User: The target is large ribosomal subunit protein eL20 from unclassified Euryarchaeota.

Target sequence: MKAYRLEGRFRMGRDWQAFSKELAATDEPSAREKLLSVIGSQHGVARKYIEIAKAVEVPSAEVRDHAVKYAVEAKR

Starting nanobody: EVQLVESGGGLVQPGGSLTLSCAASGSISGIYYMAWYRQAPGKKRELVAGILSSGFTIYMDSVKGRFTISRDNAKNSVYLQMNSLRAEDTAVYYCAAVDSYTFFTESDMAYWGQGTLVTVSS

The predicted pose of the binder on its target:
């Protein structure tokens, strides 16, 4: 389980909303799919209205989200 | 504590230009997103433009092509170049910032400036 930071925008109504979100996933494709699912479930936004501009792996020491940090470290 | 200080507002004729500035001060080491919001009398506050520390930008549709947001990460400062101003751009402009990784909705903003007035006389 690794930590990823994904950034981009999604459309809510007529306006775009930015995001930069930390997520725990096994690889980058899995992190991207998880982000799309989270935005879809929380904001009701279809995938065509979600743009991921950047996705990078983050060392566990640099993770700011405590739940993500716990998830990355708890497997061991 | 972090404080945001806006400057650059004023009175301008339609078609004119203004540059707004917002500087963050305090002990915070990283601000991941800075944005400009505006509120006209009797209207809800609305996002104008935002910029991530990575340089990724977002604009509301009505200002796209006329306004340009930029930031100086070393100074934790953000700027809004406003060109081709219209009467409908008249509002109090607020700088906002967030220091955590999240969805950057208005309710997620951690810090707000006092606002700077932009008046576009018709």
């Amino acid at each position: 389980m690794k930590a990823y930071r994904l950034e981009g925008r999604f459309r809510m109504g007529r306006d775009w909303q930015a995001f930069s979100k930390e997520l725990a996933a096994t690889d980058e494709p899995s992190a991207r799919e998880k982000l799309l699912s989270v935005i879809g479930s929380q904001h009701g936004v279809a995938r065509k209205y979600i743009e991921i501009a950047k996705a990078v792996e983050v060392p566990s020491a640099e993770v700011r989200d405590h739940a993500v940090k716990y998830a990355v470290e708890a497997k061991r | 504590e972090v404080q945001l200080v806006e400057s650059g507002g004023g009175l301008v004729q339609p078609g004119g230009s203004l540059t707004l500035s917002c500087a963050a001060s305090g002990s915070i080491s990283g601000i991941y997103y800075m944005a400009w919001y505006r509120q006209a009398p009797g209207k809800k506050r609305e996002l104008v433009a935002g910029i991530l520390s990575s340089g990724f930008t977002i604009y509301m549709d009505s200002v796209k092509g006329r306004f340009t947001i930029s930031r100086d990460n070393a100074k934790n400062s953000v700027y809004l170049q406003m060109n081709s101003l219209r009467a409908e751009d008249t509002a109090v402009y607020y700088c906002a910032a967030v220091d955590s990784y999240t969805f950057f909705t208005e309710s997620d903003m951690a810090y707000w400036g006092q606002g700077t007035l932009v008046t576009v006389s018709s």

Reply: None of these binders has been made or assayed, so all structures and binding effects are predictions.

User: Numbering each chain sequentially, what does Y101H in the binder's CDR3 do?

Reply: Predicted affinity stays about level. Y101 lies against the target's R5, S20, E22 and R64. Histidine keeps R5 and R64 and hydrogen bonds to S20, which may offset losing E22. The starting nanobody remains the working design.

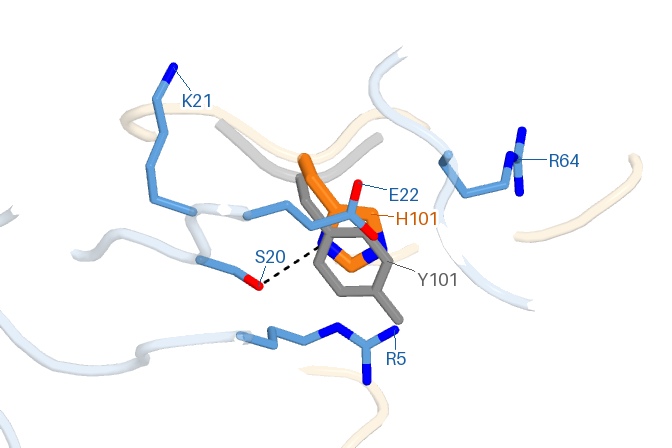
Y101H beside target R5, S20, K21, E22 and R64, with the old side chain gray, the new one orange and target residues blue. Dashes in these pictures mark polar contacts in a single prediction; the discussion ignores those that don't recur across predictions.

User: What about Y32L in CDR1 together with T102F in CDR3?

Reply: The pair is predicted to bind about as well, and is not kept. Leucine gives up the tyrosine's hydrogen bond and packing with target R64 and only grazes target S20. Binder position 102 bonds to S20 backbone to backbone, which phenylalanine also allows.

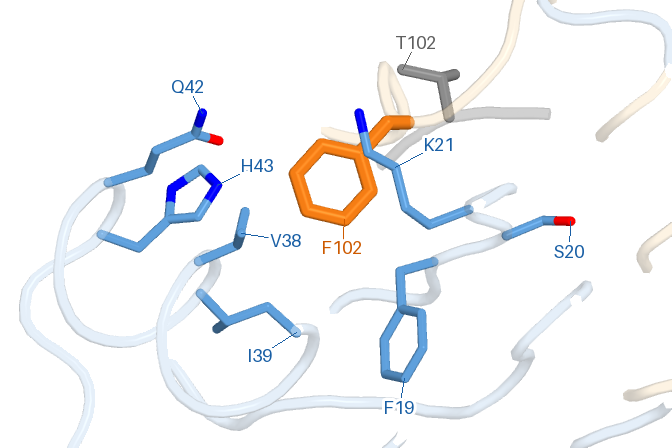
T102F with target F19, S20, K21, V38, I39, Q42 and H43.

User: And Y32F alone?

Reply: Expected binding hardly changes, so Y32 stays. Without its hydroxyl, the ring still rests on target R64 but loses the hydrogen bond, suggesting that this bond adds little.

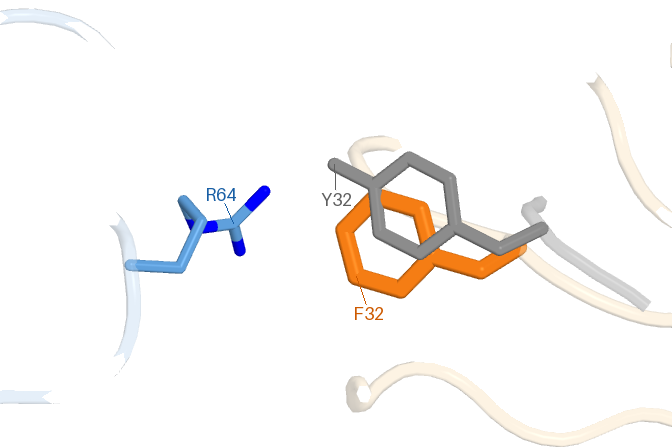
Y32F beside target R64.

User: How does the replacement Y101S fare?

Reply: By the model, it is about as likely to bind, and the working design stands. Serine merely brushes target S20, losing the ring's broad packing. The contacts do not explain why this costs so little.

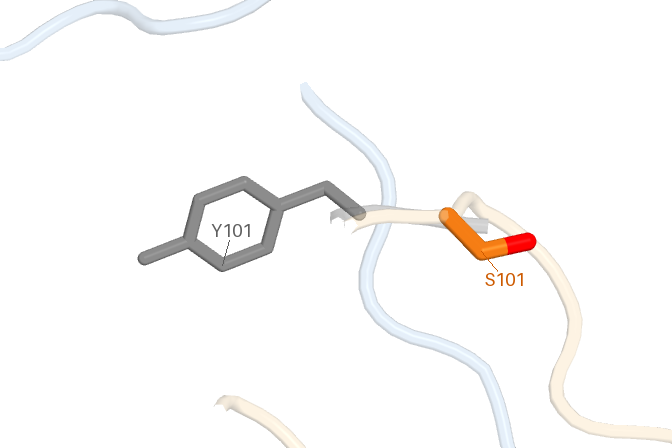
Y101S, with the old binder overlaid on the new pose.

User: What happens with Y32T?

Reply: Predicted affinity rises sharply, and this becomes the working design. Threonine scarcely reaches target R64, where tyrosine both packed and hydrogen bonded, but the backbones of binder G30 and D99 now bond to that arginine. A short side chain may let R64 settle against the loops in a way the larger tyrosine, phenylalanine and leucine do not.

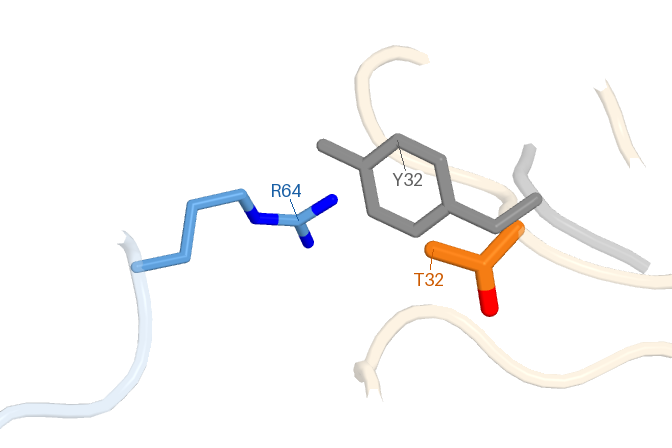
Y32T next to target R64.

User: From there, what does I58L in CDR2 do?

Reply: It makes no real difference to predicted binding and is set aside. Leucine retains the packing on target W16, Q17 and A18, but not R9. Elsewhere, binder T105 comes to rest on target Q17, while binder D61 loses a salt bridge to target R11.

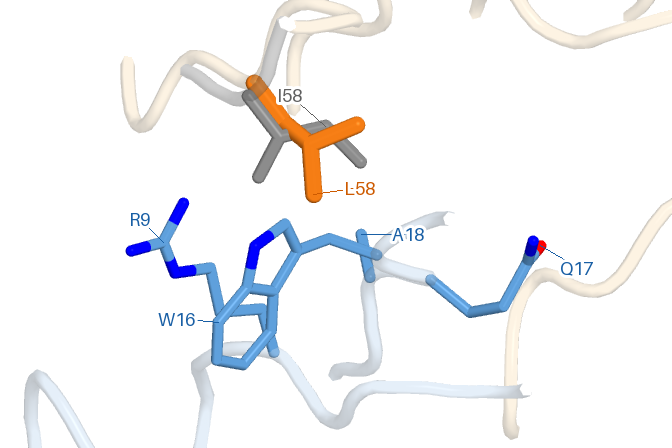
I58L among target R9, W16, Q17 and A18.

User: Suppose the step is T102F by itself?

Reply: That design is expected to be a weaker binder, so T102 stays. The backbone bond to target S20 survives, leaving no clear cause in the contacts. The same replacement was tolerated alongside Y32L, so its effect may depend on the surrounding residues.

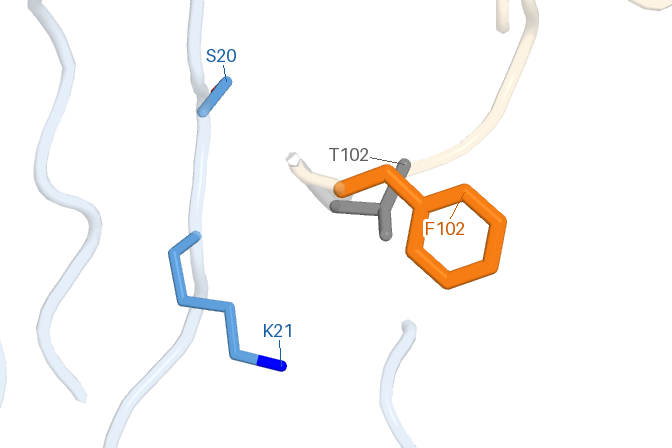
T102F beside target S20 and K21.

User: What about Y101T?

Reply: Predicted affinity falls, and tyrosine is retained. Threonine still meets target E22 and R64 but loses R5 and S20. Since serine shed more packing without penalty before Y32T, the ring may matter more in the present design, or threonine's branched shape may suit this loop poorly.

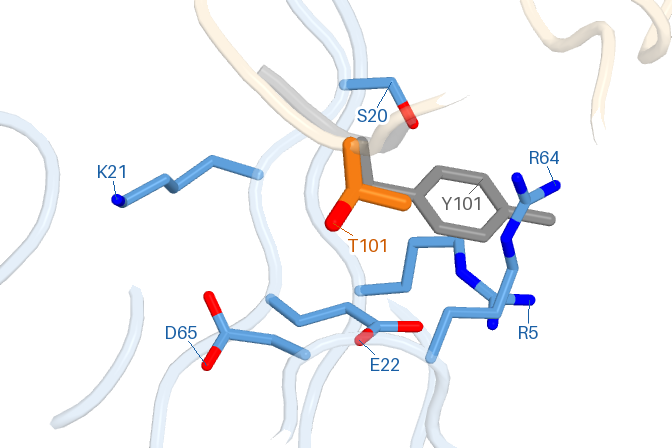
Y101T with target R5, S20, K21, E22, R64 and D65.

User: How does I58Q compare with the working design?

Reply: It is predicted to bind worse and is dropped. Glutamine hydrogen bonds to the backbone of target W16 and A18, but of isoleucine's packing against R9, W16, Q17 and A18, only A18 remains. The new bonds probably fail to repay the lost packing and the cost of taking an amide out of water.

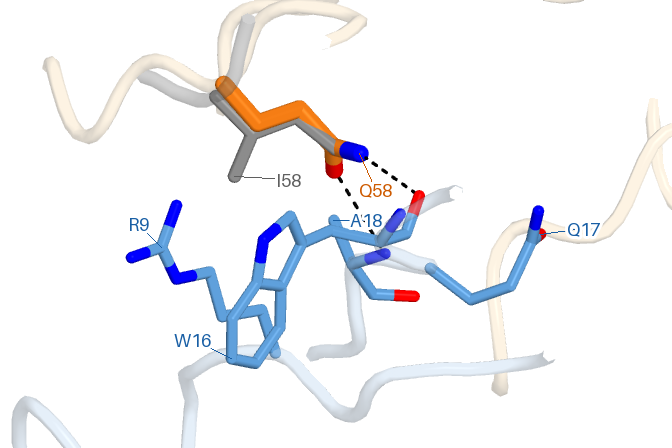
I58Q among target R9, W16, Q17 and A18.

User: And T105S, in CDR3?

Reply: Modelled affinity is essentially unchanged, and T105 stays. Threonine only skims target Q17 and H43, and serine skims Q17, so the missing methyl group seems to contribute little.

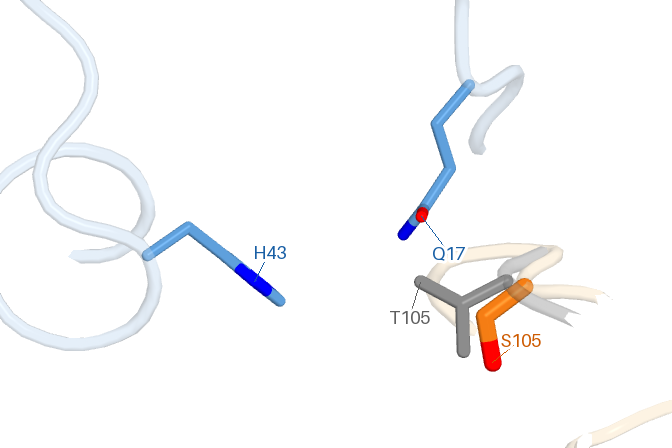
T105S near target Q17 and H43.

User: What comes of Y59N in CDR2?

Reply: The nanobody is predicted to bind much as before, so the replacement is not adopted. Either side chain makes only glancing contact with target W16, which may be why the ring is dispensable.

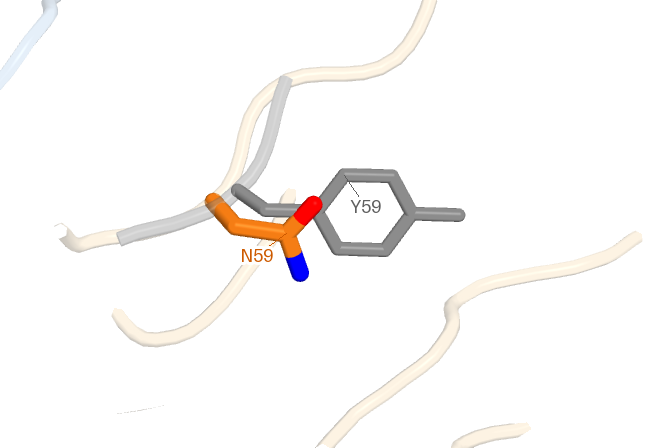
Y59N on the binder, with no target residue near enough to draw.

User: What if I58L is combined with A110D in CDR3?

Reply: This version is predicted to bind more tightly, and both replacements enter the working design. Leucine again keeps target W16, Q17 and A18 and loses R9, with the same gain at binder T105 and loss at binder D61. Because I58L alone was neutral, the benefit appears to need A110D, at least in this pairing. Neither alanine nor aspartate there holds a lasting contact with the target, so the mechanism is unclear.

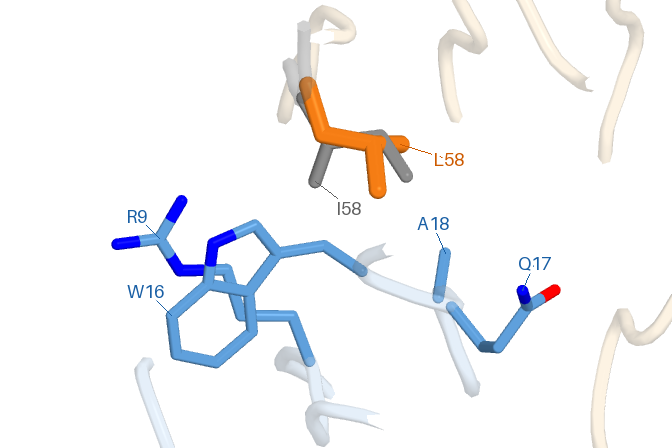
I58L with target R9, W16, Q17 and A18.

User: What does S29F in CDR1 do?

Reply: Predicted affinity holds steady, and serine is kept. S29 lightly touches target R64, whereas phenylalanine finds no consistent partner on the target.

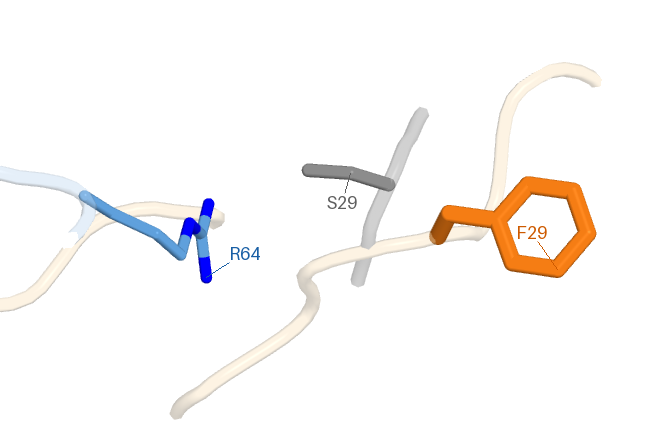
S29F near target R64.

User: And the replacement S53D in CDR2?

Reply: The result is expected to be a stronger binder and becomes the working design. Neither residue stays in contact with the target, so contacts do not account for the gain. The added negative charge might complement the target's nearby arginines, or aspartate might steady the loop.

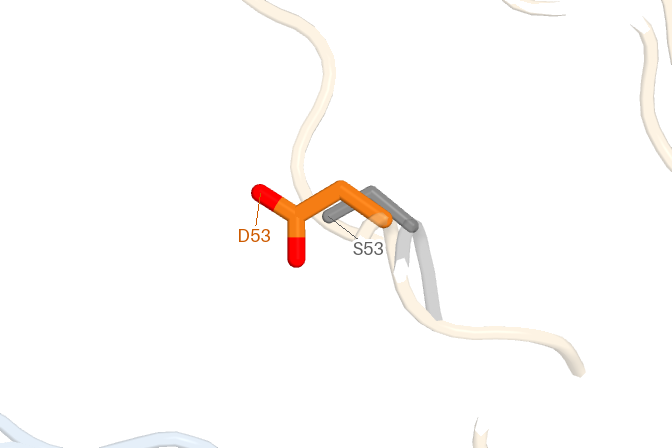
S53D on the binder, with no target residue close enough to show.

User: With D53 in place, how does S29F do?

Reply: It is about equally likely to bind, by the model, and is left out. This time serine has no stable contact and phenylalanine just reaches target R64, apparently too lightly to matter.

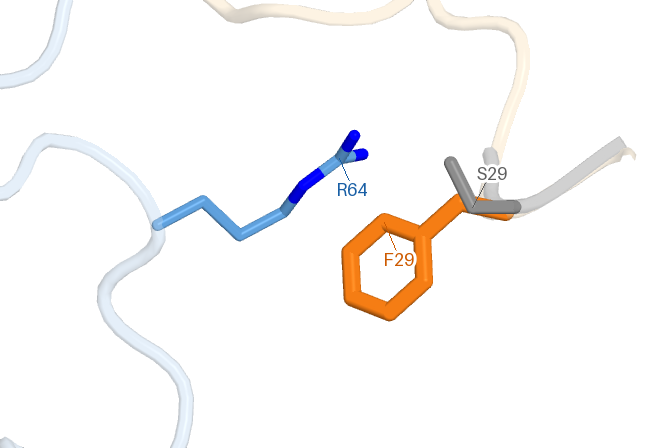
S29F alongside target R64.

User: What about a step that makes both D99Q and F104W in CDR3?

Reply: That nanobody is predicted to bind far more weakly, and neither replacement is kept. Q99 preserves the backbone hydrogen bond to target R64. F104 lay across target A18, F19 and S20 and bonded backbone to backbone with A18, whereas tryptophan keeps only the F19 contact. The larger ring may pry the loop off the target's strand, but D99Q also removes a negative charge, and the two effects cannot be separated.

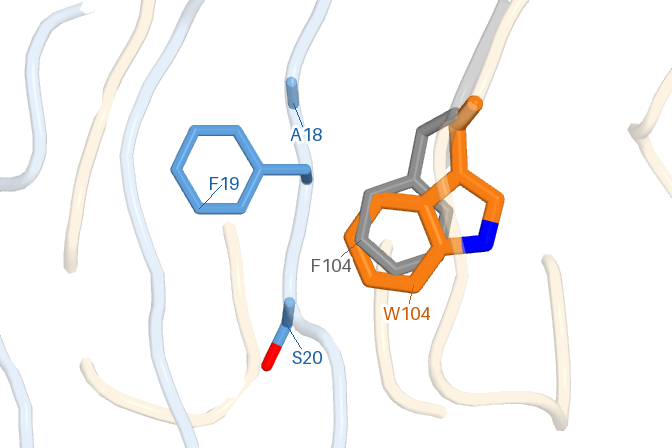
F104W against target A18, F19 and S20.

User: Which design comes out best overall?

Reply: The one carrying Y32T, S53D, I58L and A110D. It is predicted to bind far better than the starting nanobody, and its interface is modelled with confidence.

Final sequence: EVQLVESGGGLVQPGGSLTLSCAASGSISGITYMAWYRQAPGKKRELVAGILDSGFTLYMDSVKGRFTISRDNAKNSVYLQMNSLRAEDTAVYYCAAVDSYTFFTESDMDYWGQGTLVTVSS

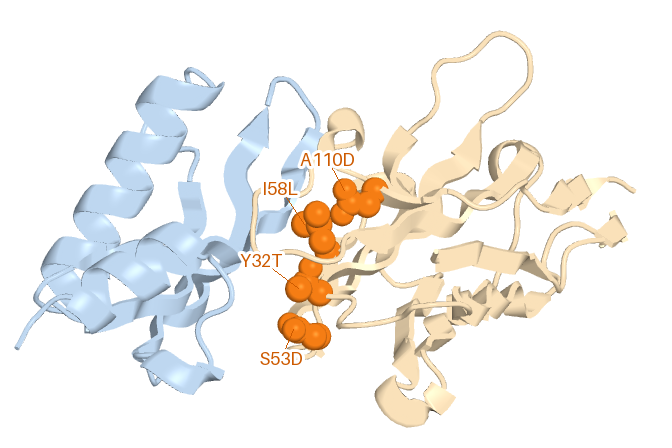
The whole final complex, with the target pale blue, the binder pale orange and side chains that differ from the start as orange spheres.

User: So what does this target want from a binder?

Reply: The predictions favor a CDR3 that runs along the target's strand, with binder T102 and F104 making backbone hydrogen bonds to target S20 and A18. Aromatic side chains surround this pairing. Binder F103 nestles against target F10, F19, K21, V38 and I39, binder F104 covers target A18 to S20, and binder Y101 spans target R5, S20, E22 and R64.

In CDR2, they favor an aliphatic leucine or isoleucine at 58, facing target W16 to A18. Binder L52 and S54 engage target E7, and binder F56 covers target G8 and A53, though these positions, like F103, were never varied. In CDR1, the small threonine is preferred at 32, with target R64 held by the backbones of binder G30 and D99. Aspartates at binder 53 and 110, the latter seen only with L58, are favored despite making no persistent contact.

The predictions argue against glutamine at 58, against threonine at 101 or phenylalanine at 102 once T32 is present, and most strongly against combining D99Q with F104W.